The target is the uncharacterized protein YrhB from Escherichia coli.

Target sequence: MITYHDAFAKANHYLDDADLPVVITLHGRFSQGWYFCFEAREFLETGDEAARLAGNAPFIIDKDSGEIHSLGTAKPLEEYLQDYEIKKATFGLP

Starting antibody Fv, numbered sequentially along each chain: VH: EVQLVQSGAEVKKPGESLKISCKGSGYIFVSYHIGWVRQMPGKGLEWMGIIIPLLSSTRYSPSFQGQVTISADKSITTAYLQWSSLKASDTAMYYCAREEPSIFNGFAHWGQGTLVTVSS VL: DIVMTQTPLSSPVTLGQPASISCRSSQSLVDEIGETDLYWLQQRPGQPPRLLIYEASYRLSGVPDRFSGSGAGTDFTLKISRVEAEDVGVYYCMQDFQRPATFGGGTKVEIK

A model of the two together, with the target as the first chain:
């Protein structure tokens, strides 16, 4: 089990490896750990749609494994989190 | 430096409208939650609600749902709290505060407060 | 809603002596991962609140080490090891584990 403090640091290290500067825009708890959304710093600062990221799927950090799992952009975040919870309960730790 | 600067004190009559402001600077405004906290004279603190400016998403305490409107203008990095019709019981100090993601939802940054006085 | 109950309502303290403030929540603030979403704030006379402690026990940068938080589950304590004149004010516990966020009723620390 890891702490939120460790997860937040890990999320930022993960995002530091991105091709361009990004910023966490949302975070939260769910039953299996934490989720994080992010966006391009340039878009957030300027509002220029050309700077908006494409394919910037939210990710989670699993509370038990500490592993990062990217979700998707095809449906609401809540549905992806539910899918993850069901998979973990059914098949064990991802 | 993260700063939250609130609009000045207000003296109003019952039934009047009011919109008070909280201007954020020193950070990417749209990325952080802004909450509003009421403190009635001689009383404690009450969480009123929050806004996520990027999404224009608001959450209200049940005690304040339908009583106030929380909003934001991203272009001037400003959050607002507004009443359509003030009551004497709205007399209070109102604070805005910004959540700090590194400590999850802690209010690490506070405005100086706006005193609202509603009297006939 | 989670009810936060603080005791005492008032804590008059001789300068240099310790103060201890209790906060009790109506349900556990410990999540499934063992973290506690409990904050302590200080409000000096005429000032906005100031965050002192997060996750029940961690001090924010710039908060003097005479402030310490402890507790888990439903019972939490803020201690000031040696009260100074600048510590006069009202102290609040706050939870944001479950919406709406709620505060304790406050504990006034004053010099006697």
């Amino acid at each position: 089990m890891i702490t939120y403090h460790d997860a937040f640091a890990k999320a930022n290290h993960y995002l530091d490896d991105a091709d361009l500067p990004v910023v966490i825009t949302l975070h939260g708890r769910f039953s299996q750990g934490w989720y994080f959304c992010f966006e391009a710093r340039e878009f957030l600062e300027t509002g220029d749609e050309a700077a908006r990221l494409a394919g910037n799927a939210p990710f989670i950090i699993d509370k038990d494994s500490g592993e990062i799992h990217s979700l998707g952009t095809a449906k609401p975040l809540e549905e992806y989190l539910q899918d993850y919870e069901i998979k973990k309960a059914t098949f064990g730790l991802p | 430096e993260v700063q939250l600067v609130q609009s000045g004190a207000e003296v109003k009559k019952p039934g009047e409208s009011l919109k008070i402001s909280c201007k954020g600077s020193g950070y990417i405004f749209v990325s952080y939650h802004i909450g509003w906290v009421r403190q009635m004279p001689g009383k404690g603190l009450e969480w009123m609600g929050i806004i996520i400016p990027l999404l224009s998403s608001t959450r209200y305490s049940p005690s304040f749902q339908g009583q106030v409107t929380i909003s934001a203008d991203k272009s001037i990095t400003t959050a607002y709290l507004q009443w359509s019709s003030l009551k004497a019981s709205d007399t209070a100090m109102y604070y805005c505060a910004r959540e700090e993601p590194s400590i999850f939802n802690g209010f690490a940054h506070w405005g100086q407060g706006t005193l609202v006085t509603v009297s006939s | 809603d989670i009810v936060m109950t603080q005791t005492p309502l008032s804590s008059p303290v001789t300068l240099g002596q310790p103060a201890s403030i209790s906060c009790r929540s109506s349900q556990s603030l410990v999540d499934e991962i063992g973290e506690t979403d409990l904050y302590w704030l200080q409000q000096r006379p005429g000032q906005p609140p100031r965050l002192l402690i997060y996750e029940a026990s961690y001090r924010l940068s710039g908060v003097p080490d005479r402030f310490s938080g402890s507790g888990a589950g439903t019972d939490f304590t803020l201690k000031i090891s040696r009260v100074e004149a600048e510590d006069v004010g009202v102290y609040y516990c706050m939870q944001d584990f479950q919406r709406p966020a709620t505060f304790g009723g406050g504990t006034k620390v004053e010099i006697k």

Nothing here is measured experimentally; both the structures and the effects on binding are computational predictions.

## Variant 1: heavy Ile52

Changing heavy isoleucine 52 to tyrosine, in CDR-H2, is predicted to strengthen binding greatly over the starting design. Isoleucine only grazes target Leu26, whereas tyrosine rests against it and hydrogen bonds to the backbone of target Thr25. The larger side chain probably fills space that isoleucine leaves open, outweighing a lost contact between heavy Pro101 and target His27. This variant becomes the current lead.

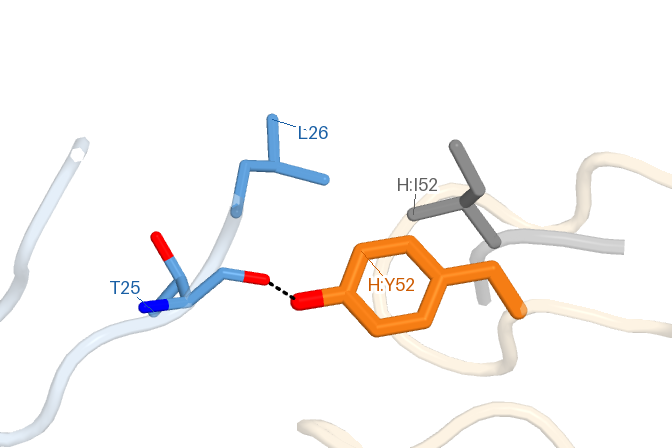
Heavy isoleucine 52 (gray) to tyrosine (orange), with target Thr25 and Leu26 in blue. Here and below, any dashes link polar atoms that lie close in one sampled model; the text goes by what most predictions agree on, which may be fewer bonds.

## Variant 2: light Ile33

Light isoleucine 33 to glutamate, in CDR-L1, scores below the current lead. Isoleucine lies against target Arg29, Ser31, Gly33, Trp34 and Lys63, while glutamate reaches only target Phe30 and Ser31. Among other shifts, light Asp31 loses its salt bridge to target Arg29. Despite the positive charges nearby, this patch appears to suit a nonpolar side chain better than a carboxylate, which is costly to remove from water. Isoleucine stays.

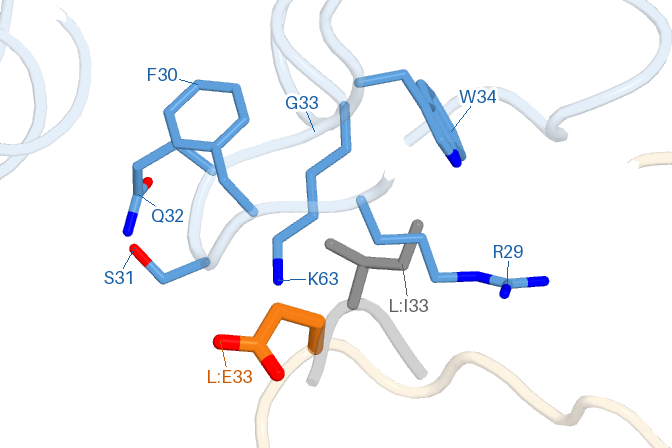
Light isoleucine 33 to glutamate, with target Arg29 through Trp34 and Lys63.

## Variant 3: light Glu32

Light glutamate 32 to lysine, also in CDR-L1, is predicted to be tolerated, scoring about level with the current lead. Lysine keeps the contacts with target Phe30 and Ser31 and also meets target Arg29. Since reversing the charge matters so little, this position probably contributes through surface contact more than electrostatics. The change is not carried forward.

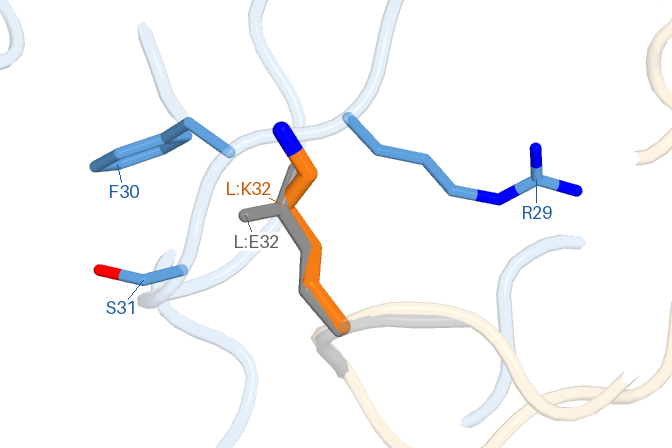
Light glutamate 32 to lysine, beside target Arg29, Phe30 and Ser31.

## Variant 4: heavy Ser102

On changing heavy serine 102 to asparagine, in CDR-H3, computed binding goes down. Both residues sit against target Phe8, and asparagine adds a hydrogen bond from its backbone to target His5. These contacts do not explain the decline, though the larger amide may be harder to accommodate. The current lead keeps serine.

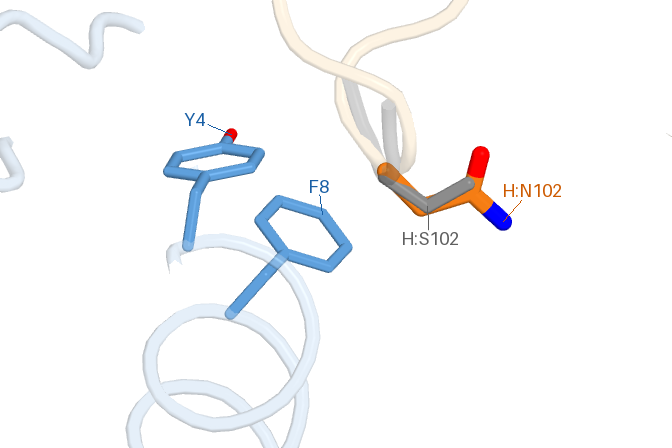
Heavy serine 102 to asparagine, near target Tyr4 and Phe8.

## Variant 5: heavy Ile28

Heavy isoleucine 28 to tyrosine, in CDR-H1, is predicted to be severely damaging. Isoleucine nestles against Arg41, Leu44 and Glu45 on a helical part of the target. With tyrosine, the antibody cannot be placed reliably, so there are no trustworthy new contacts to compare. A long, rigid ring may simply not fit where the compact branched side chain does. The change is dropped.

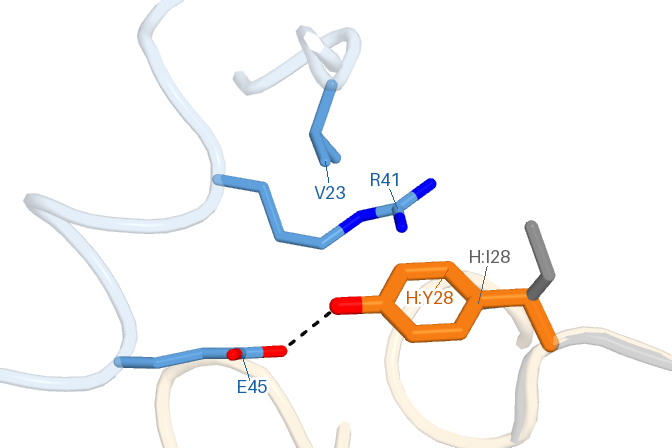
Heavy isoleucine 28 to tyrosine, with the previous binder overlaid on the new pose and target Val23, Arg41 and Glu45 drawn.

## Variant 6: light Glu55

Changing light glutamate 55 to tryptophan, in CDR-L2, leaves computed binding about where it was. Glutamate has no consistent partner on the target, while tryptophan reaches target Tyr4 and His5. The heavy chain also gains contacts with target Thr25 and His27, but light Glu35 no longer leans on target Tyr4. Gains and losses may offset each other, and the current lead retains glutamate.

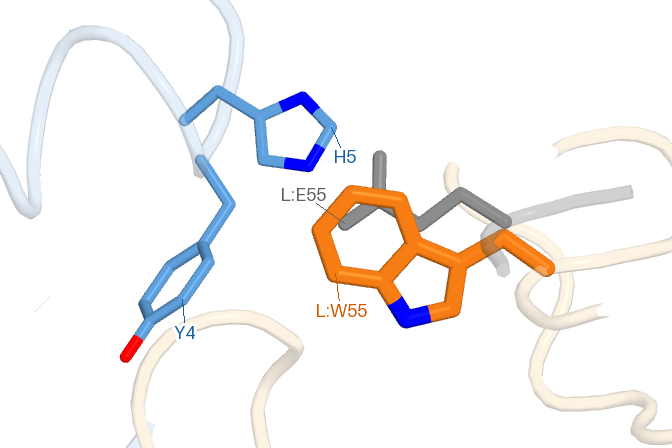
Light glutamate 55 to tryptophan, with target Tyr4 and His5.

## Variant 7: light Glu32

Light glutamate 32 to proline is predicted to destabilize the complex. Proline gives up the contacts with target Phe30 and Ser31, and a regained contact between heavy Pro101 and target His27 does not compensate. Glutamate and lysine are both long and flexible; proline probably lacks their reach, and its constrained backbone may also reshape CDR-L1. Glutamate remains.

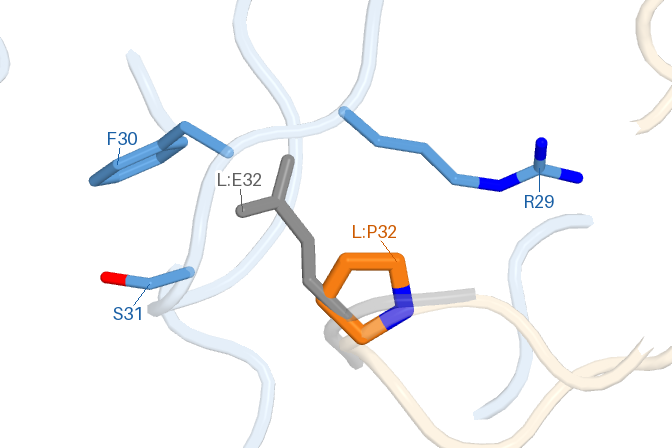
Light glutamate 32 to proline, beside target Arg29, Phe30 and Ser31.

## Variant 8: heavy Phe104

Heavy phenylalanine 104 to tyrosine, in CDR-H3, scores about the same as the current lead. Either ring lies among target Tyr4, His27, Gly28 and Arg29, with the residue's backbone hydrogen bonded to that histidine. Tyrosine adds a hydrogen bond to the backbone of target Arg29, and light Glu35 forms a salt bridge with the same arginine. The new polar interactions may only repay the cost of displacing water. Phenylalanine is kept.

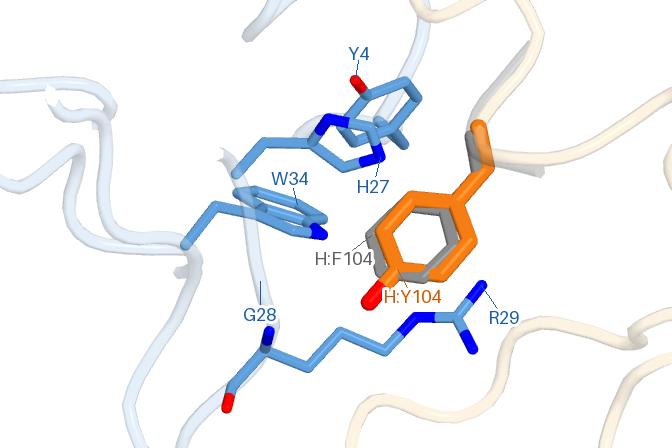
Heavy phenylalanine 104 to tyrosine, among target Tyr4, His27, Gly28, Arg29 and Trp34.

## Variant 9: heavy Ser31

Heavy serine 31 to isoleucine, in CDR-H1, is predicted to be advantageous. Serine scarcely reaches target Val23, Thr25 and Leu44, whereas isoleucine settles against them, although heavy Leu54 loses touch with that threonine. A branched hydrocarbon is a plausible match for this largely nonpolar surface. The variant becomes the current lead, carrying heavy Tyr52 and Ile31.

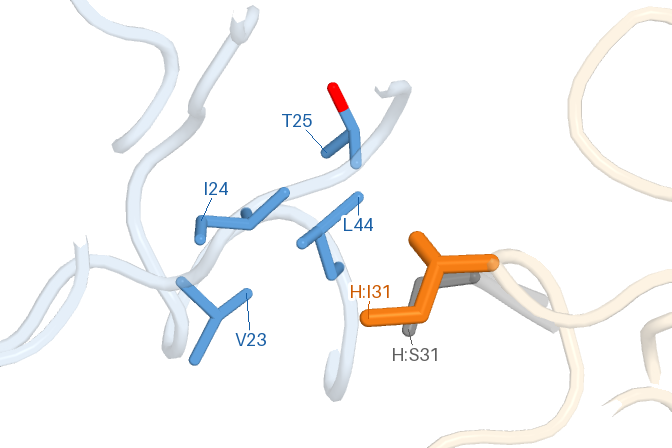
Heavy serine 31 to isoleucine, with target Val23, Ile24, Thr25 and Leu44.

## Variant 10: light Glu35

Changing light glutamate 35 to tryptophan, in CDR-L1, is predicted to weaken binding. Both residues touch target Tyr4, but only glutamate hydrogen bonds to its backbone. Neighbors shift too: light Ile33 loses target Gly33, and light Glu32 trades contact with target Phe30 for a hydrogen bond to the backbone of target Ser31. The bulky indole cannot replace a carboxylate as an acceptor and may unsettle the loop. Glutamate stays.

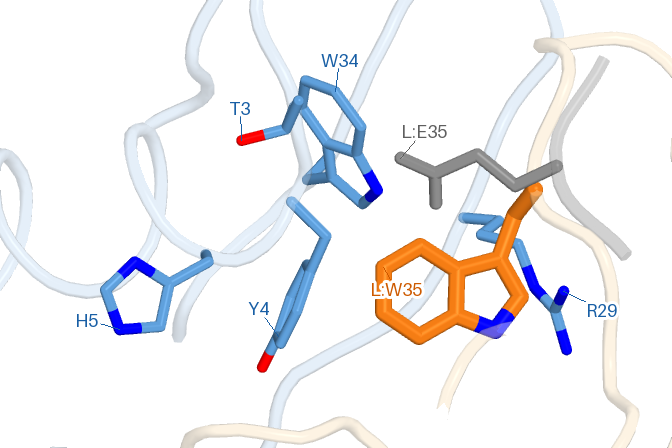
Light glutamate 35 to tryptophan, with target Thr3, Tyr4, His5, Arg29 and Trp34.

## Variant 11: heavy Tyr52

Heavy tyrosine 52 to phenylalanine is predicted to be tolerated, with no clear gain or loss. Removing the hydroxyl removes the hydrogen bond to the backbone of target Thr25, but the ring still covers target Leu26. This suggests that the ring supplies most of the advantage over isoleucine, although contacts gained by heavy Leu54 and light Glu32 could mask a small cost. The current lead keeps tyrosine.

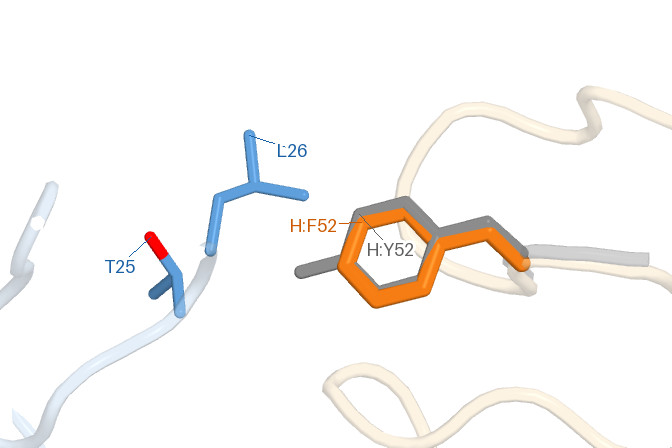
Heavy tyrosine 52 to phenylalanine, beside target Thr25 and Leu26.

## Variant 12: light Tyr54

Light tyrosine 54 to threonine, a framework change, scores below the current lead. Both residues merely brush target His5, and CDR-H3 actually gains contacts with target His5 and His27, so the interface offers no clear explanation. The tyrosine ring may instead help support the antibody's own loops. It is retained.

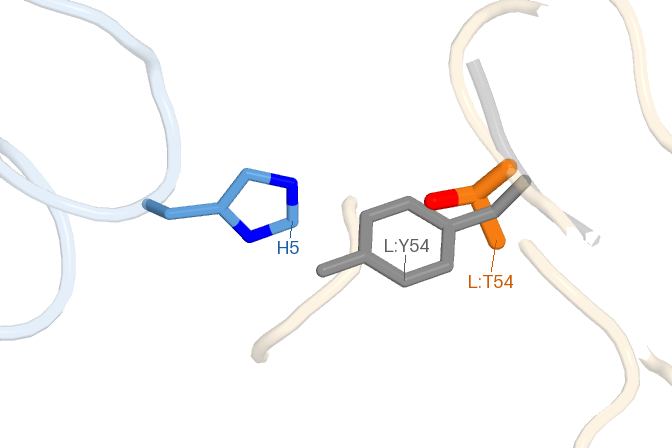
Light tyrosine 54 to threonine, near target His5.

## Variant 13: light Asp31

On changing light aspartate 31 to serine, in CDR-L1, computed binding goes up slightly. Serine still touches target Arg29 but cannot keep aspartate's salt bridge. Light Glu35 now pairs with that arginine and hydrogen bonds to target Trp34, while light Glu32 bonds to the backbone of target Ser31. Removing a charge from this acidic loop may let the remaining carboxylates find better positions. The change joins the current lead.

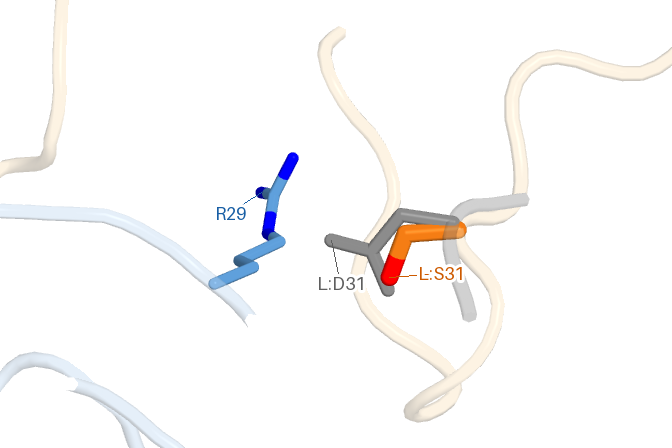
Light aspartate 31 to serine, beside target Arg29.

## Variant 14: heavy Ser102

Heavy serine 102 to tryptophan is predicted to be damaging. Tryptophan keeps the contact with target Phe8 and extends to target His5, so lost contact is not the explanation. Asparagine also scores below serine here, which suggests that this part of CDR-H3 prefers a small residue to a larger one, whether polar or aromatic. Serine remains.

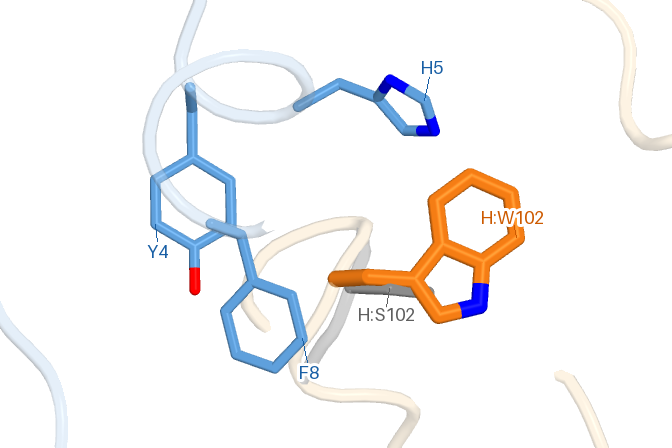
Heavy serine 102 to tryptophan, with target Tyr4, His5 and Phe8.

## Variant 15: heavy Pro101

Changing heavy proline 101 to arginine, in CDR-H3, is predicted to destabilize the complex. Arginine preserves the backbone hydrogen bond to target Tyr4 and the contact with target Phe8. It also reaches target Ile24 and His27 and bonds to the target backbone at Ile24 and Thr25, while heavy Ile31 loses target Val23. Giving up proline's rigidity and partly burying a charge may cost more than the additions return. Proline is kept.

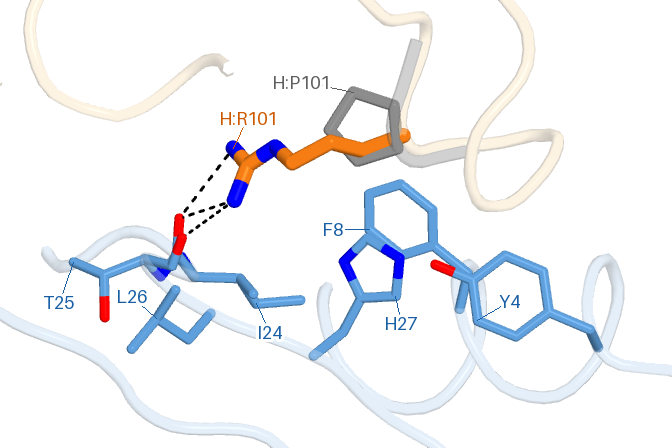
Heavy proline 101 to arginine, with target Tyr4, Phe8 and Ile24 through His27.

## Variant 16: heavy Phe104

Heavy phenylalanine 104 to arginine scores roughly level with the current lead. Arginine stays against target Tyr4 but loses the ring's contacts with target His27, Gly28 and Arg29, along with the backbone hydrogen bond. It also brings positive charge close to target Arg29, and light Glu35 loses its bond to the backbone of target Tyr4. The contacts do not account for the neutral result. The change is set aside.

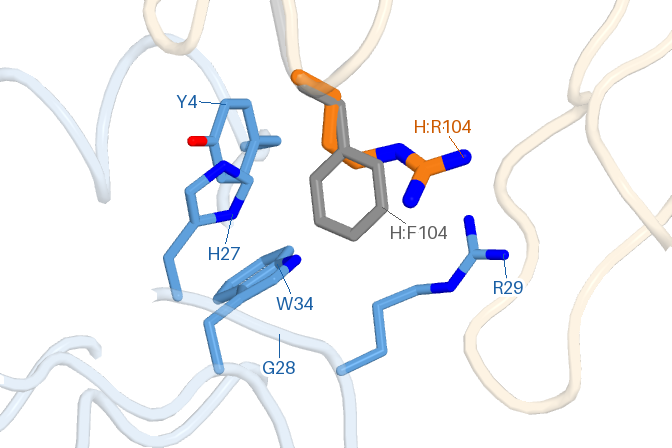
Heavy phenylalanine 104 to arginine, among target Tyr4, His27, Gly28, Arg29 and Trp34.

## Variant 17: heavy Tyr52

On changing heavy tyrosine 52 to tryptophan, computed binding holds about steady. Like phenylalanine, tryptophan rests on target Leu26 without bonding to the backbone of target Thr25. Heavy Pro101 and Asn105 also pick up contacts with target His27. The similar showing of all three aromatic residues supports the inference that a broad ring is what counts here. Tyrosine stays.

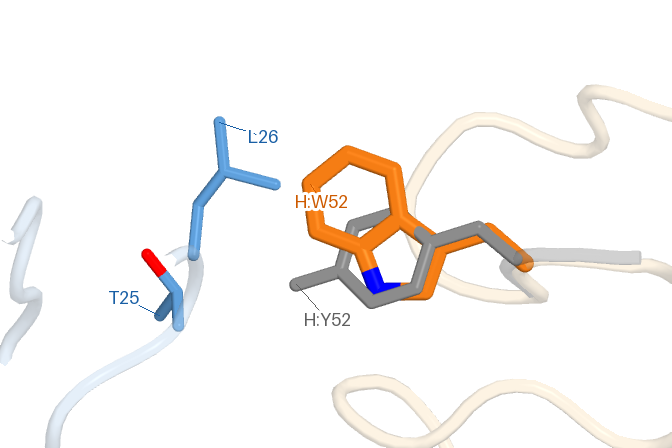
Heavy tyrosine 52 to tryptophan, beside target Thr25 and Leu26.

## Variant 18: heavy Ile31

Heavy isoleucine 31 to serine, which restores the starting residue, scores about the same as the current lead. Contact with target Val23, Thr25 and Leu44 becomes marginal again, and heavy Leu54 returns to that threonine. These shifts mirror variant 9, so they do not explain why its predicted gain is not undone. The background now includes light Ser31, and isoleucine's advantage may depend on context or be less firm than it first appears. Isoleucine is retained.

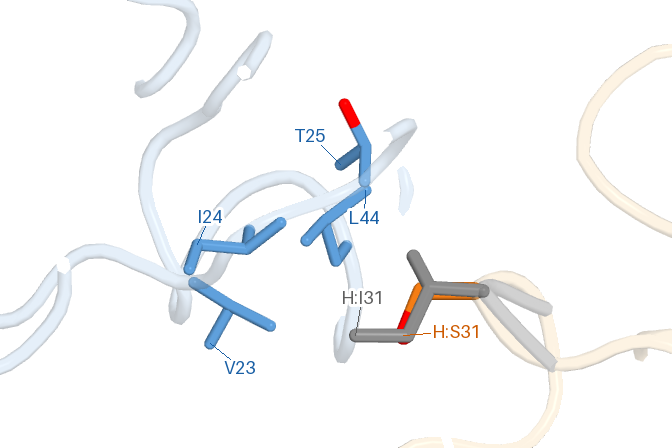
Heavy isoleucine 31 to serine, with target Val23, Ile24, Thr25 and Leu44.

## The final design and what YrhB favors

The best design overall is variant 13, which combines heavy isoleucine 52 to tyrosine, heavy serine 31 to isoleucine and light aspartate 31 to serine. It scores far above the starting design, and its interface is predicted with confidence.

Final sequence: VH: EVQLVQSGAEVKKPGESLKISCKGSGYIFVIYHIGWVRQMPGKGLEWMGIIYPLLSSTRYSPSFQGQVTISADKSITTAYLQWSSLKASDTAMYYCAREEPSIFNGFAHWGQGTLVTVSS VL: DIVMTQTPLSSPVTLGQPASISCRSSQSLVSEIGETDLYWLQQRPGQPPRLLIYEASYRLSGVPDRFSGSGAGTDFTLKISRVEAEDVGVYYCMQDFQRPATFGGGTKVEIK

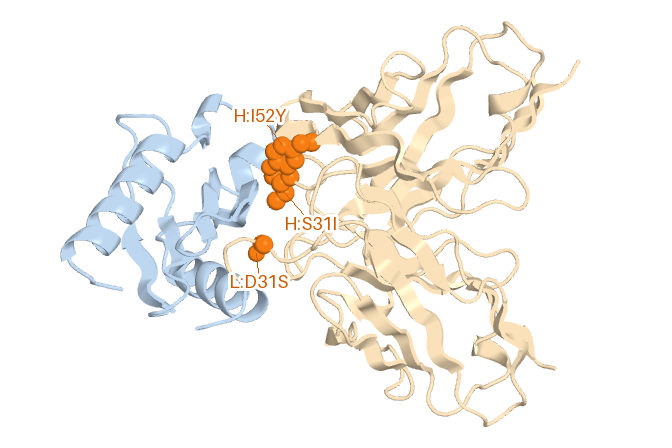
The whole final complex, with the target in pale blue, the binder in pale orange and side chains that differ from the start as orange spheres.

On the heavy chain, the predictions most strongly favor an aromatic residue at position 52 against target Leu26, with the hydroxyl optional. They favor isoleucine over tyrosine at heavy 28, facing the target helix around Leu44, and less certainly isoleucine at heavy 31. Beside target Tyr4 and Phe8, they prefer proline at heavy 101 and a small serine at heavy 102. Heavy 104 contacts the target broadly as phenylalanine, yet accepts tyrosine or arginine.

On the light chain, the predictions favor nonpolar Ile33 against target Trp34 and Lys63, and a carboxylate at position 35 to bond with the backbone of target Tyr4. Light Glu35 and Asp37 pair with target Arg29, while a neutral serine does slightly better than another acid at light 31. Light 32 takes a long side chain of either charge.

The changes to avoid, according to these predictions, are tyrosine at heavy 28, arginine at heavy 101, larger residues at heavy 102, proline at light 32, an acid at light 33, tryptophan at light 35 and threonine in place of light Tyr54. Overall, they favor side chains whose size and polarity fit the local surface, and extra contacts alone do not reliably raise computed binding.